Student: The target is a eukaryotic BSD domain-containing protein: MGGGSSKELAAAEVWPPGWLEIPEGPRLIARTAILTISSMTPDEFCAMSGAPYCIPADQWDFAEFHAAAAAAVQEDAKINKLTYACVPRRMDESDFWRLYFSKVLYILDSVKQHGTYPPPVAEPSAAPPPQQPSEEDRGCLVQ

The starting binder is: QALSPSERAARIFYRLRALAYFIQASSKGAEDAPEEYIEYLKEKRREAMEEIREFLAENTPEVRRYAEYAEELLRMLEQ

Predicted complex (target, then binder):
């Protein structure tokens, strides 16, 4: 019963989370984009807190991401410098990794859905189905 | 969401292992870090070691299955 948990956390399988579910070609696109996150200035990185793709703080459990964060630091030599500039002065370490993995997962999702990052622009001004006005359509993003 | 004692012990141990490895990875590049960050890492390391000791102190049969590995994490973090 408990043996299965110990096999799930092989280091190569934890970063980026869900990476092996993506076909090999698009994985390279995702990896390249993910490696640019650590090239942001501290101001650019902190500004991601306003982005709509960010995991809400009350849904973030950094302990579930410790292994992925360790792997990320090992795979991306620039992360530590960005961490030094942001933590703890600008944000808690948990918040740093919340923003980082929010962006990682956004990139992975874009590549899964569209085969590329950044995602294609989806707002033609003449959208034919001007679907209206159900709060459920907006407030139920879990689906 | 009720975990069996064995599942609970495994979950706690692997979360502690991941935390310990993360602290080690963060520490490797910290020689050039600001002193404020170095002090933060020292406190984080101390807290992680305390959590591992609390896990070991439960001393149930399920915890003892991980005891050698948890002791190894403590030795790793003491450095």
């Amino acid at each position: 019963m408990g043996g299965g948990s110990s096999k799930e956390l092989a280091a190569a399988e934890v970063w980026p989370p869900g990476w092996l579910e993506i076909p090999e070609g698009p994985r390279l696109i995702a990896r390249t984009a993910i490696l640019t996150i650590s090239s942001m200035t501290p101001d650019e990185f902190c500004a991601m807190s306003g982005a709509p793709y960010c995991i809400p703080a009350d849904q973030w459990d950094f302990a579930e991401f410790h292994a992925a964060a360790a792997a990320a630091v090992q795979e991306d030599a620039k992360i530590n410098k960005l961490t030094y500039a942001c933590v703890p002065r600008r944000m808690d370490e948990s918040d740093f990794w919340r923003l980082y993995f929010s962006k990682v997962l956004y990139i992975l999702d874009s590549v899964k859905q569209h085969g590329t990052y950044p995602p294609p622009v989806a707002e033609p001004s003449a959208a034919p189905p001007p679907q209206q006005p159900s709060e459920e359509d907006r407030g139920c993003l879990v689906q | 969401q009720a975990l069996s004692p064995s599942e609970r012990a495994a979950r706690i141990f692997y979360r502690l292992r991941a935390l310990a490895y993360f602290i080690q990875a963060s520490s490797k590049g910290a020689e050039d870090a600001p002193e404020e960050y170095i002090e933060y890492l020292k406190e984080k390391r101390r807290e992680a070691m305390e959590e591992i000791r609390e896990f070991l102190a439960e001393n149930t049969p399920e915890v003892r299955r991980y005891a050698e590995y948890a002791e190894e994490l403590l030795r790793m973090l003491e450095q």

Tutor: Every structure and effect on binding here is a computed prediction, presumably a reasonable guess, but never a measurement.

Student: In what direction, if any, would the binder edits A25L and Y40P move binding?

Tutor: Sharply downward, by prediction, with no dependable pose left. In the parent sequence, Ala25 rests on the target's Ala70 and Val73, while Tyr40 packs against and hydrogen-bonds to target Glu93. Proline cannot make that bond and may disrupt the second helix, though leucine's bulk could also matter.

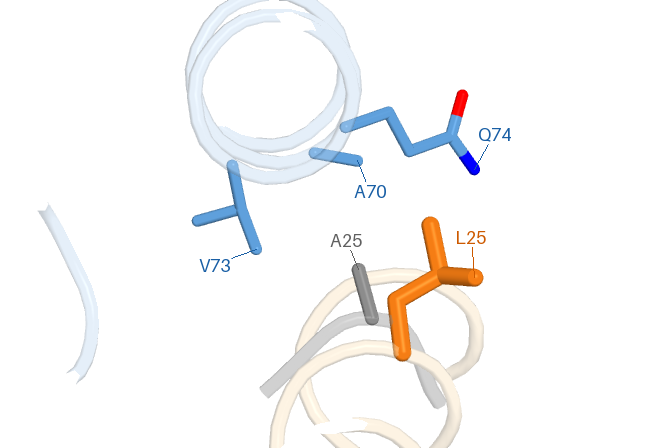
A25L laid onto the earlier pose near target Ala70, Val73 and Gln74, with the old side chain gray, the new orange and target residues blue. Dashes in these pictures mark polar contacts in a single prediction; the discussion ignores those that don't recur across predictions.

Student: Which way does binding move with A30L and Y40R?

Tutor: Downward, in the model, and the pose shifts. The binder's loop loses its backbone hydrogen bond from position 30 to target Tyr84. Arg40 might seem a natural partner for target Glu93, but finds no lasting contact. Either loss could contribute.

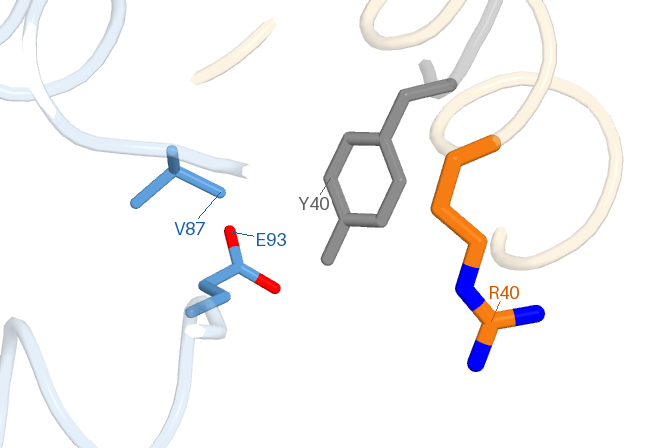
Y40R with target Val87 and Glu93.

Student: Imagine a version differing only by A18V and A33Q. How would its affinity compare?

Tutor: Predicted affinity is much lower, and the placement is uncertain. Binder Ala18 lies against target His66 and Ala67, and Ala33 against target Tyr84. Larger side chains may not fit these close approaches.

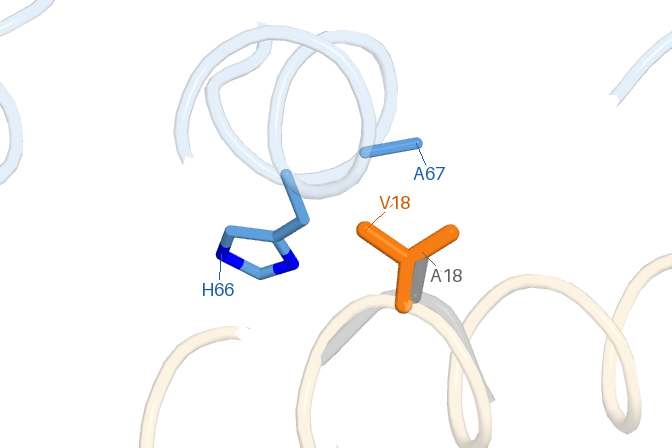
A18V laid onto the earlier pose, with target His66 and Ala67.

Student: Do R15Y and F22Y improve affinity?

Tutor: No, predicted affinity drops steeply, with no reliable pose. Tyrosine cannot replace binder Arg15's salt bridges to target Asp61 and Glu64. Binder Phe22 nestles among the target's Phe62, His66, Ala69, Ala70, Glu93 and Trp97, a largely nonpolar pocket where an added hydroxyl may be unwelcome.

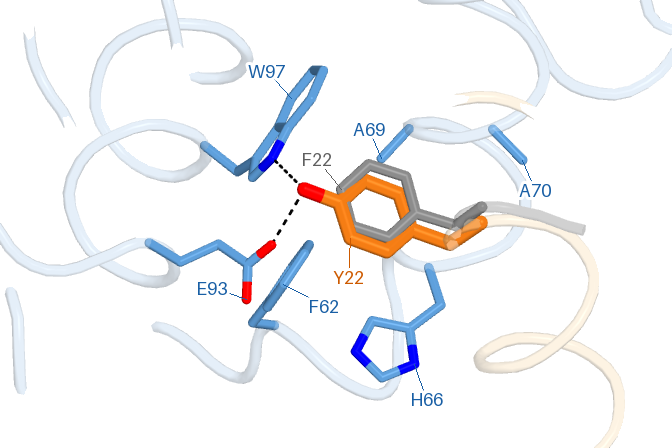
F22Y with target Phe62, His66, Ala69, Ala70, Glu93 and Trp97.

Student: Weaker or stronger with F22I and A30M?

Tutor: Much weaker, as modelled, without a settled pose. Isoleucine keeps position 22 hydrophobic but lacks the flat ring's reach. Methionine also enlarges the loop beside target Tyr84, so the cause is ambiguous.

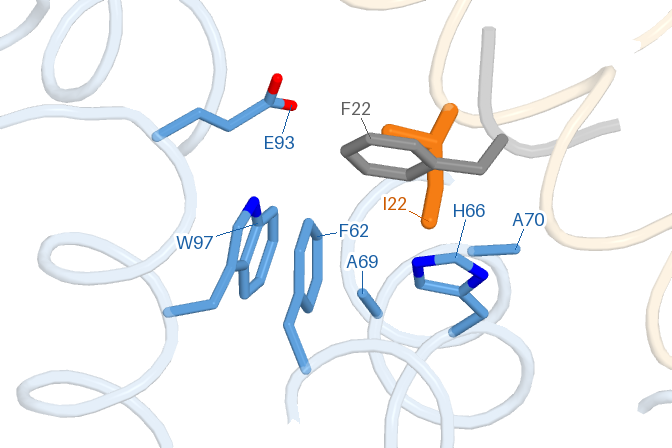
F22I with target Phe62, His66, Ala69, Ala70, Glu93 and Trp97.

Student: Judge the Y14N, A25I variant: does binding drop?

Tutor: No, it is expected to hold steady. Asn14 gives up the tyrosine's packing on target Ser6 and Leu9, while Ile25 keeps target Ala70 and Val73 and adds Gln74. The pose shifts: binder Tyr40 reaches target Pro88, but binder Ala18 and Ala30 lose their contacts. Gains and losses may cancel, and position 25 can evidently take some bulk.

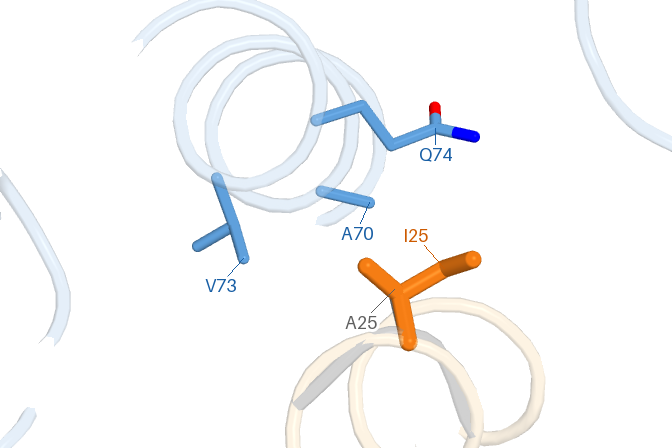
A25I with target Ala70, Val73 and Gln74, the old binder laid onto the new pose.

Student: Where would Y14H and E36D move binding?

Tutor: Nowhere much, by prediction. His14 has no steady partner, again suggesting that the tyrosine is dispensable. The shorter Asp36 stops packing on target Pro88 but keeps its charge and the salt bridge to target Arg89.

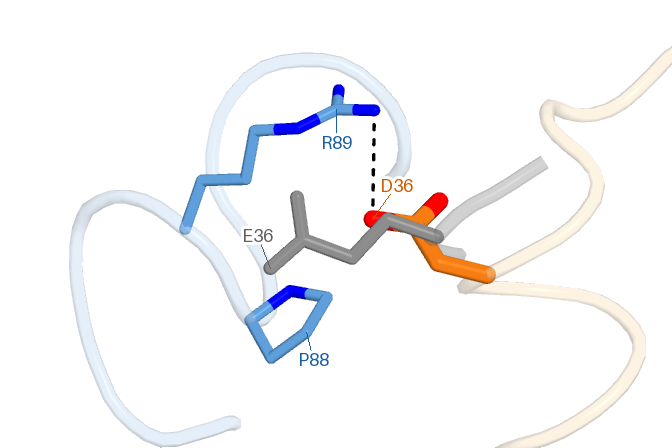
E36D with target Pro88 and Arg89.

Student: Which direction does binding take with F22L and A33G?

Tutor: Far downward, in the model. Leu22 still touches target Phe62, Ala69 and Ala70, but not His66, Glu93 or Trp97, so it seems to underfill the pocket. Gly33 only grazes target Tyr84. Binder Lys44 also loses its salt bridge to Glu93, and new packing on the target's Tyr84 and Pro88 apparently cannot compensate.

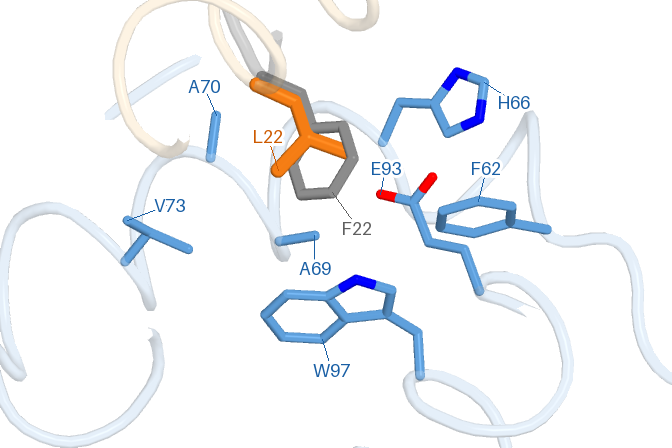
F22L with target Phe62, His66, Ala69, Ala70, Val73, Glu93 and Trp97.

Student: Suppose only Y37F and Y40L differ from the parent sequence. How does affinity compare?

Tutor: It is predicted to be far lower, with no trustworthy pose. Binder Tyr37 packs on target Thr83, Tyr84 and Val87, and Tyr40 hydrogen-bonds to target Glu93. Removing both hydroxyls at once may leave that carboxylate short of partners.

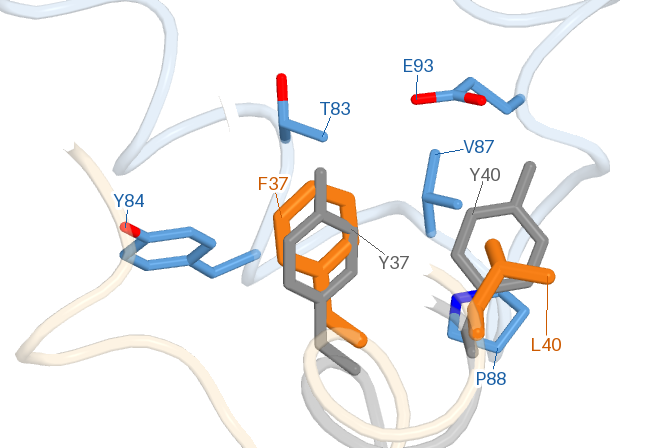
Y37F and Y40L laid onto the earlier pose, with target Thr83, Tyr84, Val87, Pro88 and Glu93.

Student: Can you tell me whether L19T and Y37N improve affinity?

Tutor: No, computed affinity falls heavily and the pose is unresolved. Binder Leu19 covers target His66, and Tyr37 spans the patch around target Val87. Both replacements are smaller and more polar, and probably pack less well.

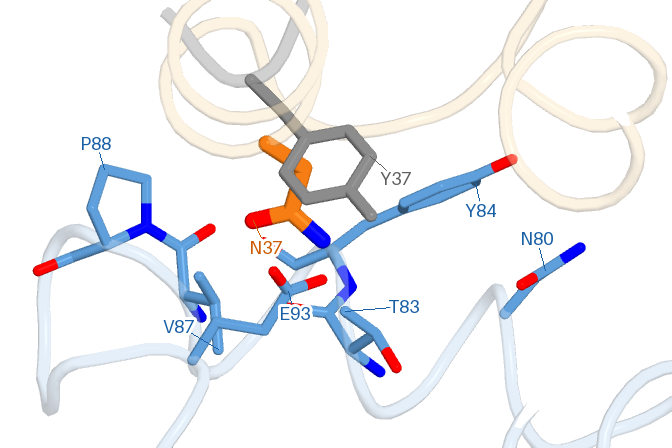
Y37N laid onto the earlier pose, with target Asn80, Thr83, Tyr84, Val87, Pro88 and Glu93.

Student: Weaker or stronger with A18G and Y21A?

Tutor: Stronger, by prediction, so this becomes the parent sequence. Gly18 now only brushes target His66 and Ala67, and position 21 hardly meets target Ala70 before or after. Binder Tyr37 gains a hydrogen bond to target Glu93, while Ala30 loses its bond to target Tyr84. Trimming the first helix may let it seat better, but neither edit can be credited alone.

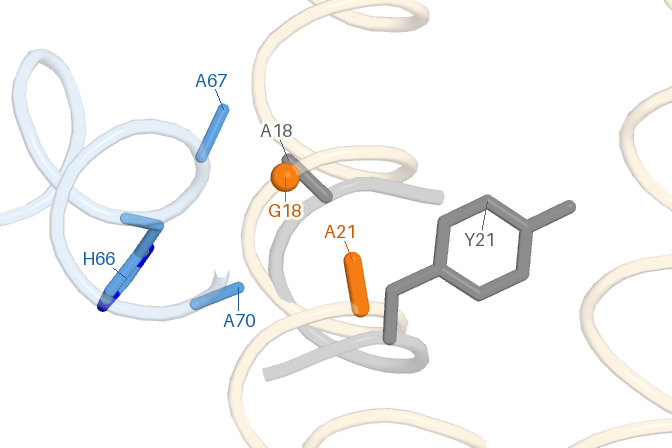
A18G and Y21A with target His66, Ala67 and Ala70.

Student: Judge Q24E with E54A: does binding drop?

Tutor: No, modelled binding holds steady. Neither position has a lasting target contact before or after. The pose shifts and binder Arg17 leaves target Leu9, apparently at little cost.

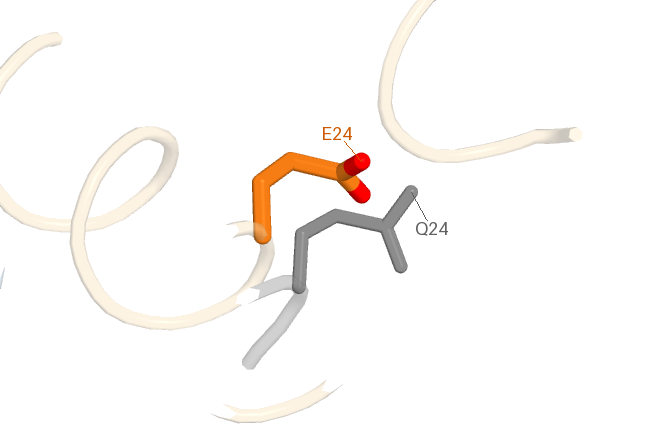
Q24E, with no target residue close enough to draw.

Student: In what direction, if any, would M49L and F55Y move binding?

Tutor: It is expected to stay put. These are conservative swaps on the second helix, neither with a steady target contact. Again the pose shifts and binder Arg17 parts from target Leu9.

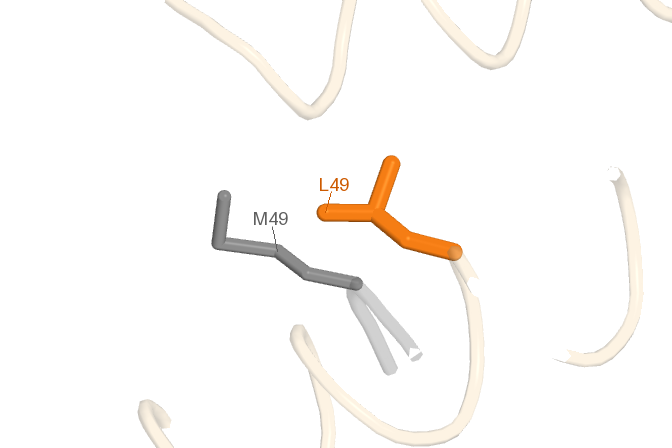
M49L, with no target residue close enough to draw.

Student: Which way does binding move with Q24E and Y40L?

Tutor: Upward, in the model, and both edits carry forward. Leu40 trades the tyrosine's contacts with target Glu93 for nonpolar packing on target Pro88. Glu24 has no steady partner and appeared in a neutral variant, which hints at leucine without isolating it. Y40L fared badly alongside Y37F, but here Tyr37 keeps its hydroxyl and can bond to Glu93, which may explain the difference.

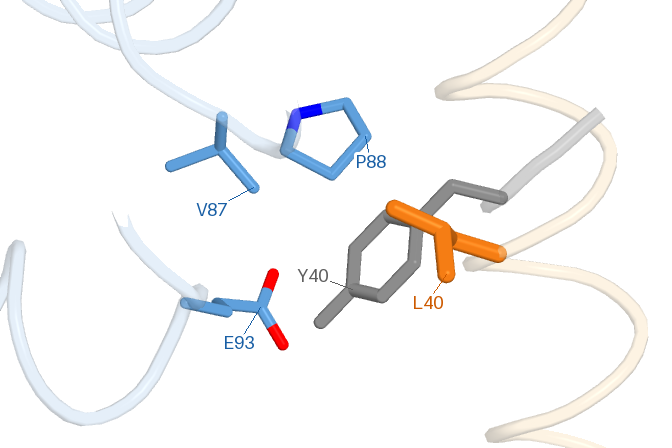
Y40L with target Val87, Pro88 and Glu93.

Student: Imagine this parent sequence with A33L and E36R. How would affinity compare?

Tutor: Much lower, as computed, with no convincing pose. Leucine may crowd target Tyr84, where Ala33 fitted. Binder Glu36 packed on target Pro88, and arginine there brings positive charge near target Arg89, possibly repelling it.

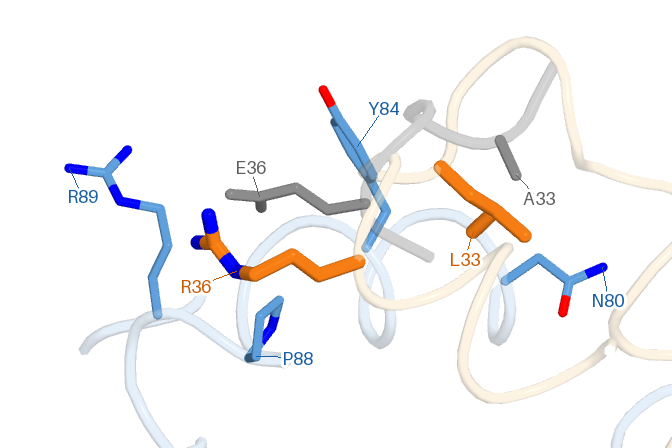
E36R and A33L with target Asn80, Tyr84, Pro88 and Arg89.

Student: Does affinity improve with F22S and E36A?

Tutor: No, predicted affinity plunges and the placement is unreliable. Small, polar serine would leave the pocket by target Phe62 and Trp97 mostly empty, while alanine offers target Pro88 less surface than glutamate did.

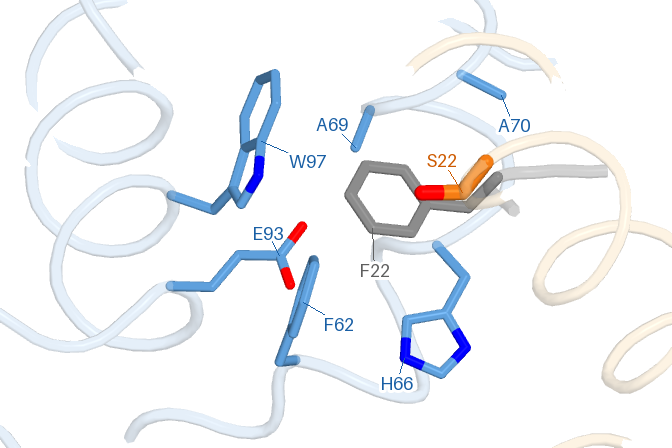
F22S with target Phe62, His66, Ala69, Ala70, Glu93 and Trp97.

Student: Weaker or stronger with G18I and A30F?

Tutor: Far weaker, by prediction, with no clear pose. Binder Gly18 only skimmed target His66 and Ala67, as Ala30 did target Tyr84. Light contact need not mean spare room: as with A18V, a branched side chain may hold the helix away, though Phe30 could also interfere.

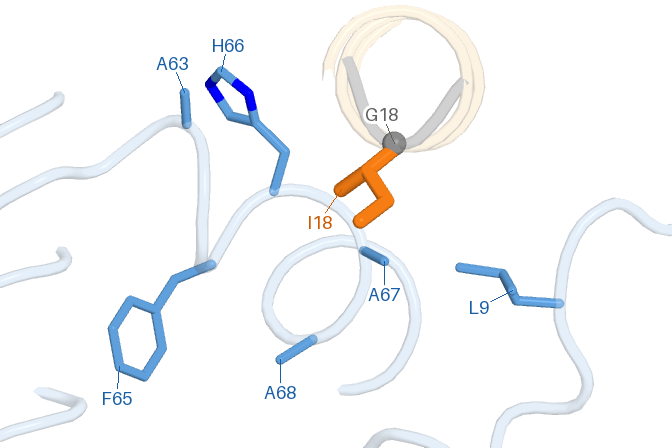
G18I laid onto the earlier pose, with target Leu9, Ala63, Phe65, His66, Ala67 and Ala68.

Student: Judge the L19R, L40F variant: does binding drop?

Tutor: Yes, modelled binding drops sharply. Arg19 still lies on target His66, while Phe40 exchanges target Pro88 for Val87 and Glu93. Binder Tyr37 and Lys44 both lose their polar bonds to Glu93. The ring may displace them, though the new charge at 19 could contribute.

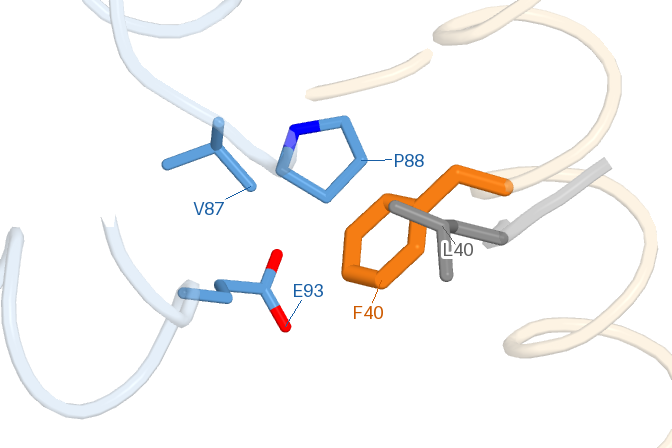
L40F with target Val87, Pro88 and Glu93.

Student: Where would A25G and K44I move binding?

Tutor: Steeply downward, by prediction. Gly25 gives up packing on target Ala70 and Val73, and Ile44 cannot form the salt bridge to target Glu93. The pose shifts, giving binder Gly25 and Lys28 backbone hydrogen bonds to target Asn80. That seems a poor exchange, as binder Arg15 also loses target Asp61, Phe22 loses Ala70, and Gly29 loses Tyr84.

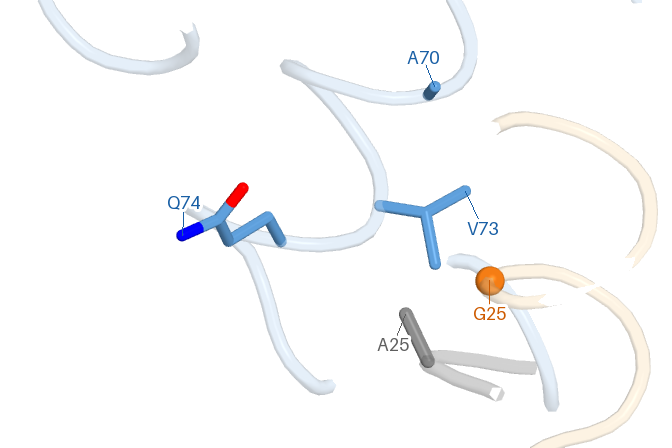
A25G with target Ala70, Val73 and Gln74.

Student: Which design is best overall?

Tutor: The one carrying A18G, Y21A, Q24E and Y40L. It has a confidently modelled interface and is predicted to bind far better than the start: QALSPSERAARIFYRLRGLAAFIEASSKGAEDAPEEYIELLKEKRREAMEEIREFLAENTPEVRRYAEYAEELLRMLEQ

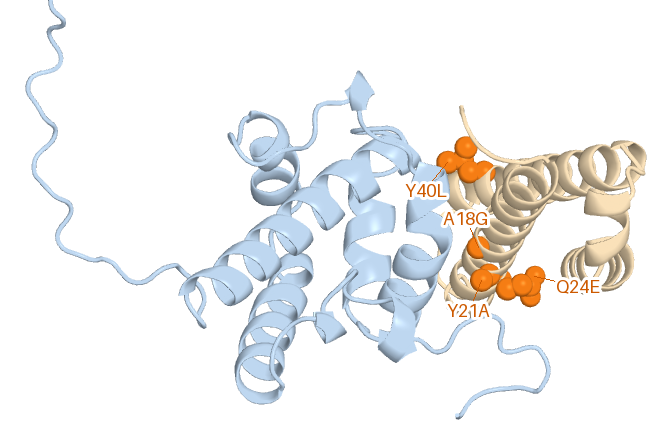
The final complex, target pale blue and binder pale orange, with side chains changed from the start as orange spheres.

Student: What does this target want from a binder?

Tutor: Since the edits came in pairs, single-position lessons are inferences. On the first helix, the predictions favor Phe22 filling the pocket by target Phe62 and Trp97, with Arg11 and Arg15 facing the target's acidic Asp61 and Glu64. They also favor Leu19 on target His66, a nonpolar side chain at 25, and small residues at 18 and 21.

In the loop, they favor Gly29's backbone bond and compact Ala33 and Pro34 against target Tyr84. On the second helix, they favor an acid at 36, Leu40 on target Pro88, and Tyr37 and Lys44 bonding to target Glu93. Binder positions 14, 24, 49, 54 and 55 look tolerant. The predictions argue against replacing Phe22, adding bulk at 18, 30 or 33, putting proline at 40 or positive charge at 36, and stripping Glu93 of its polar partners.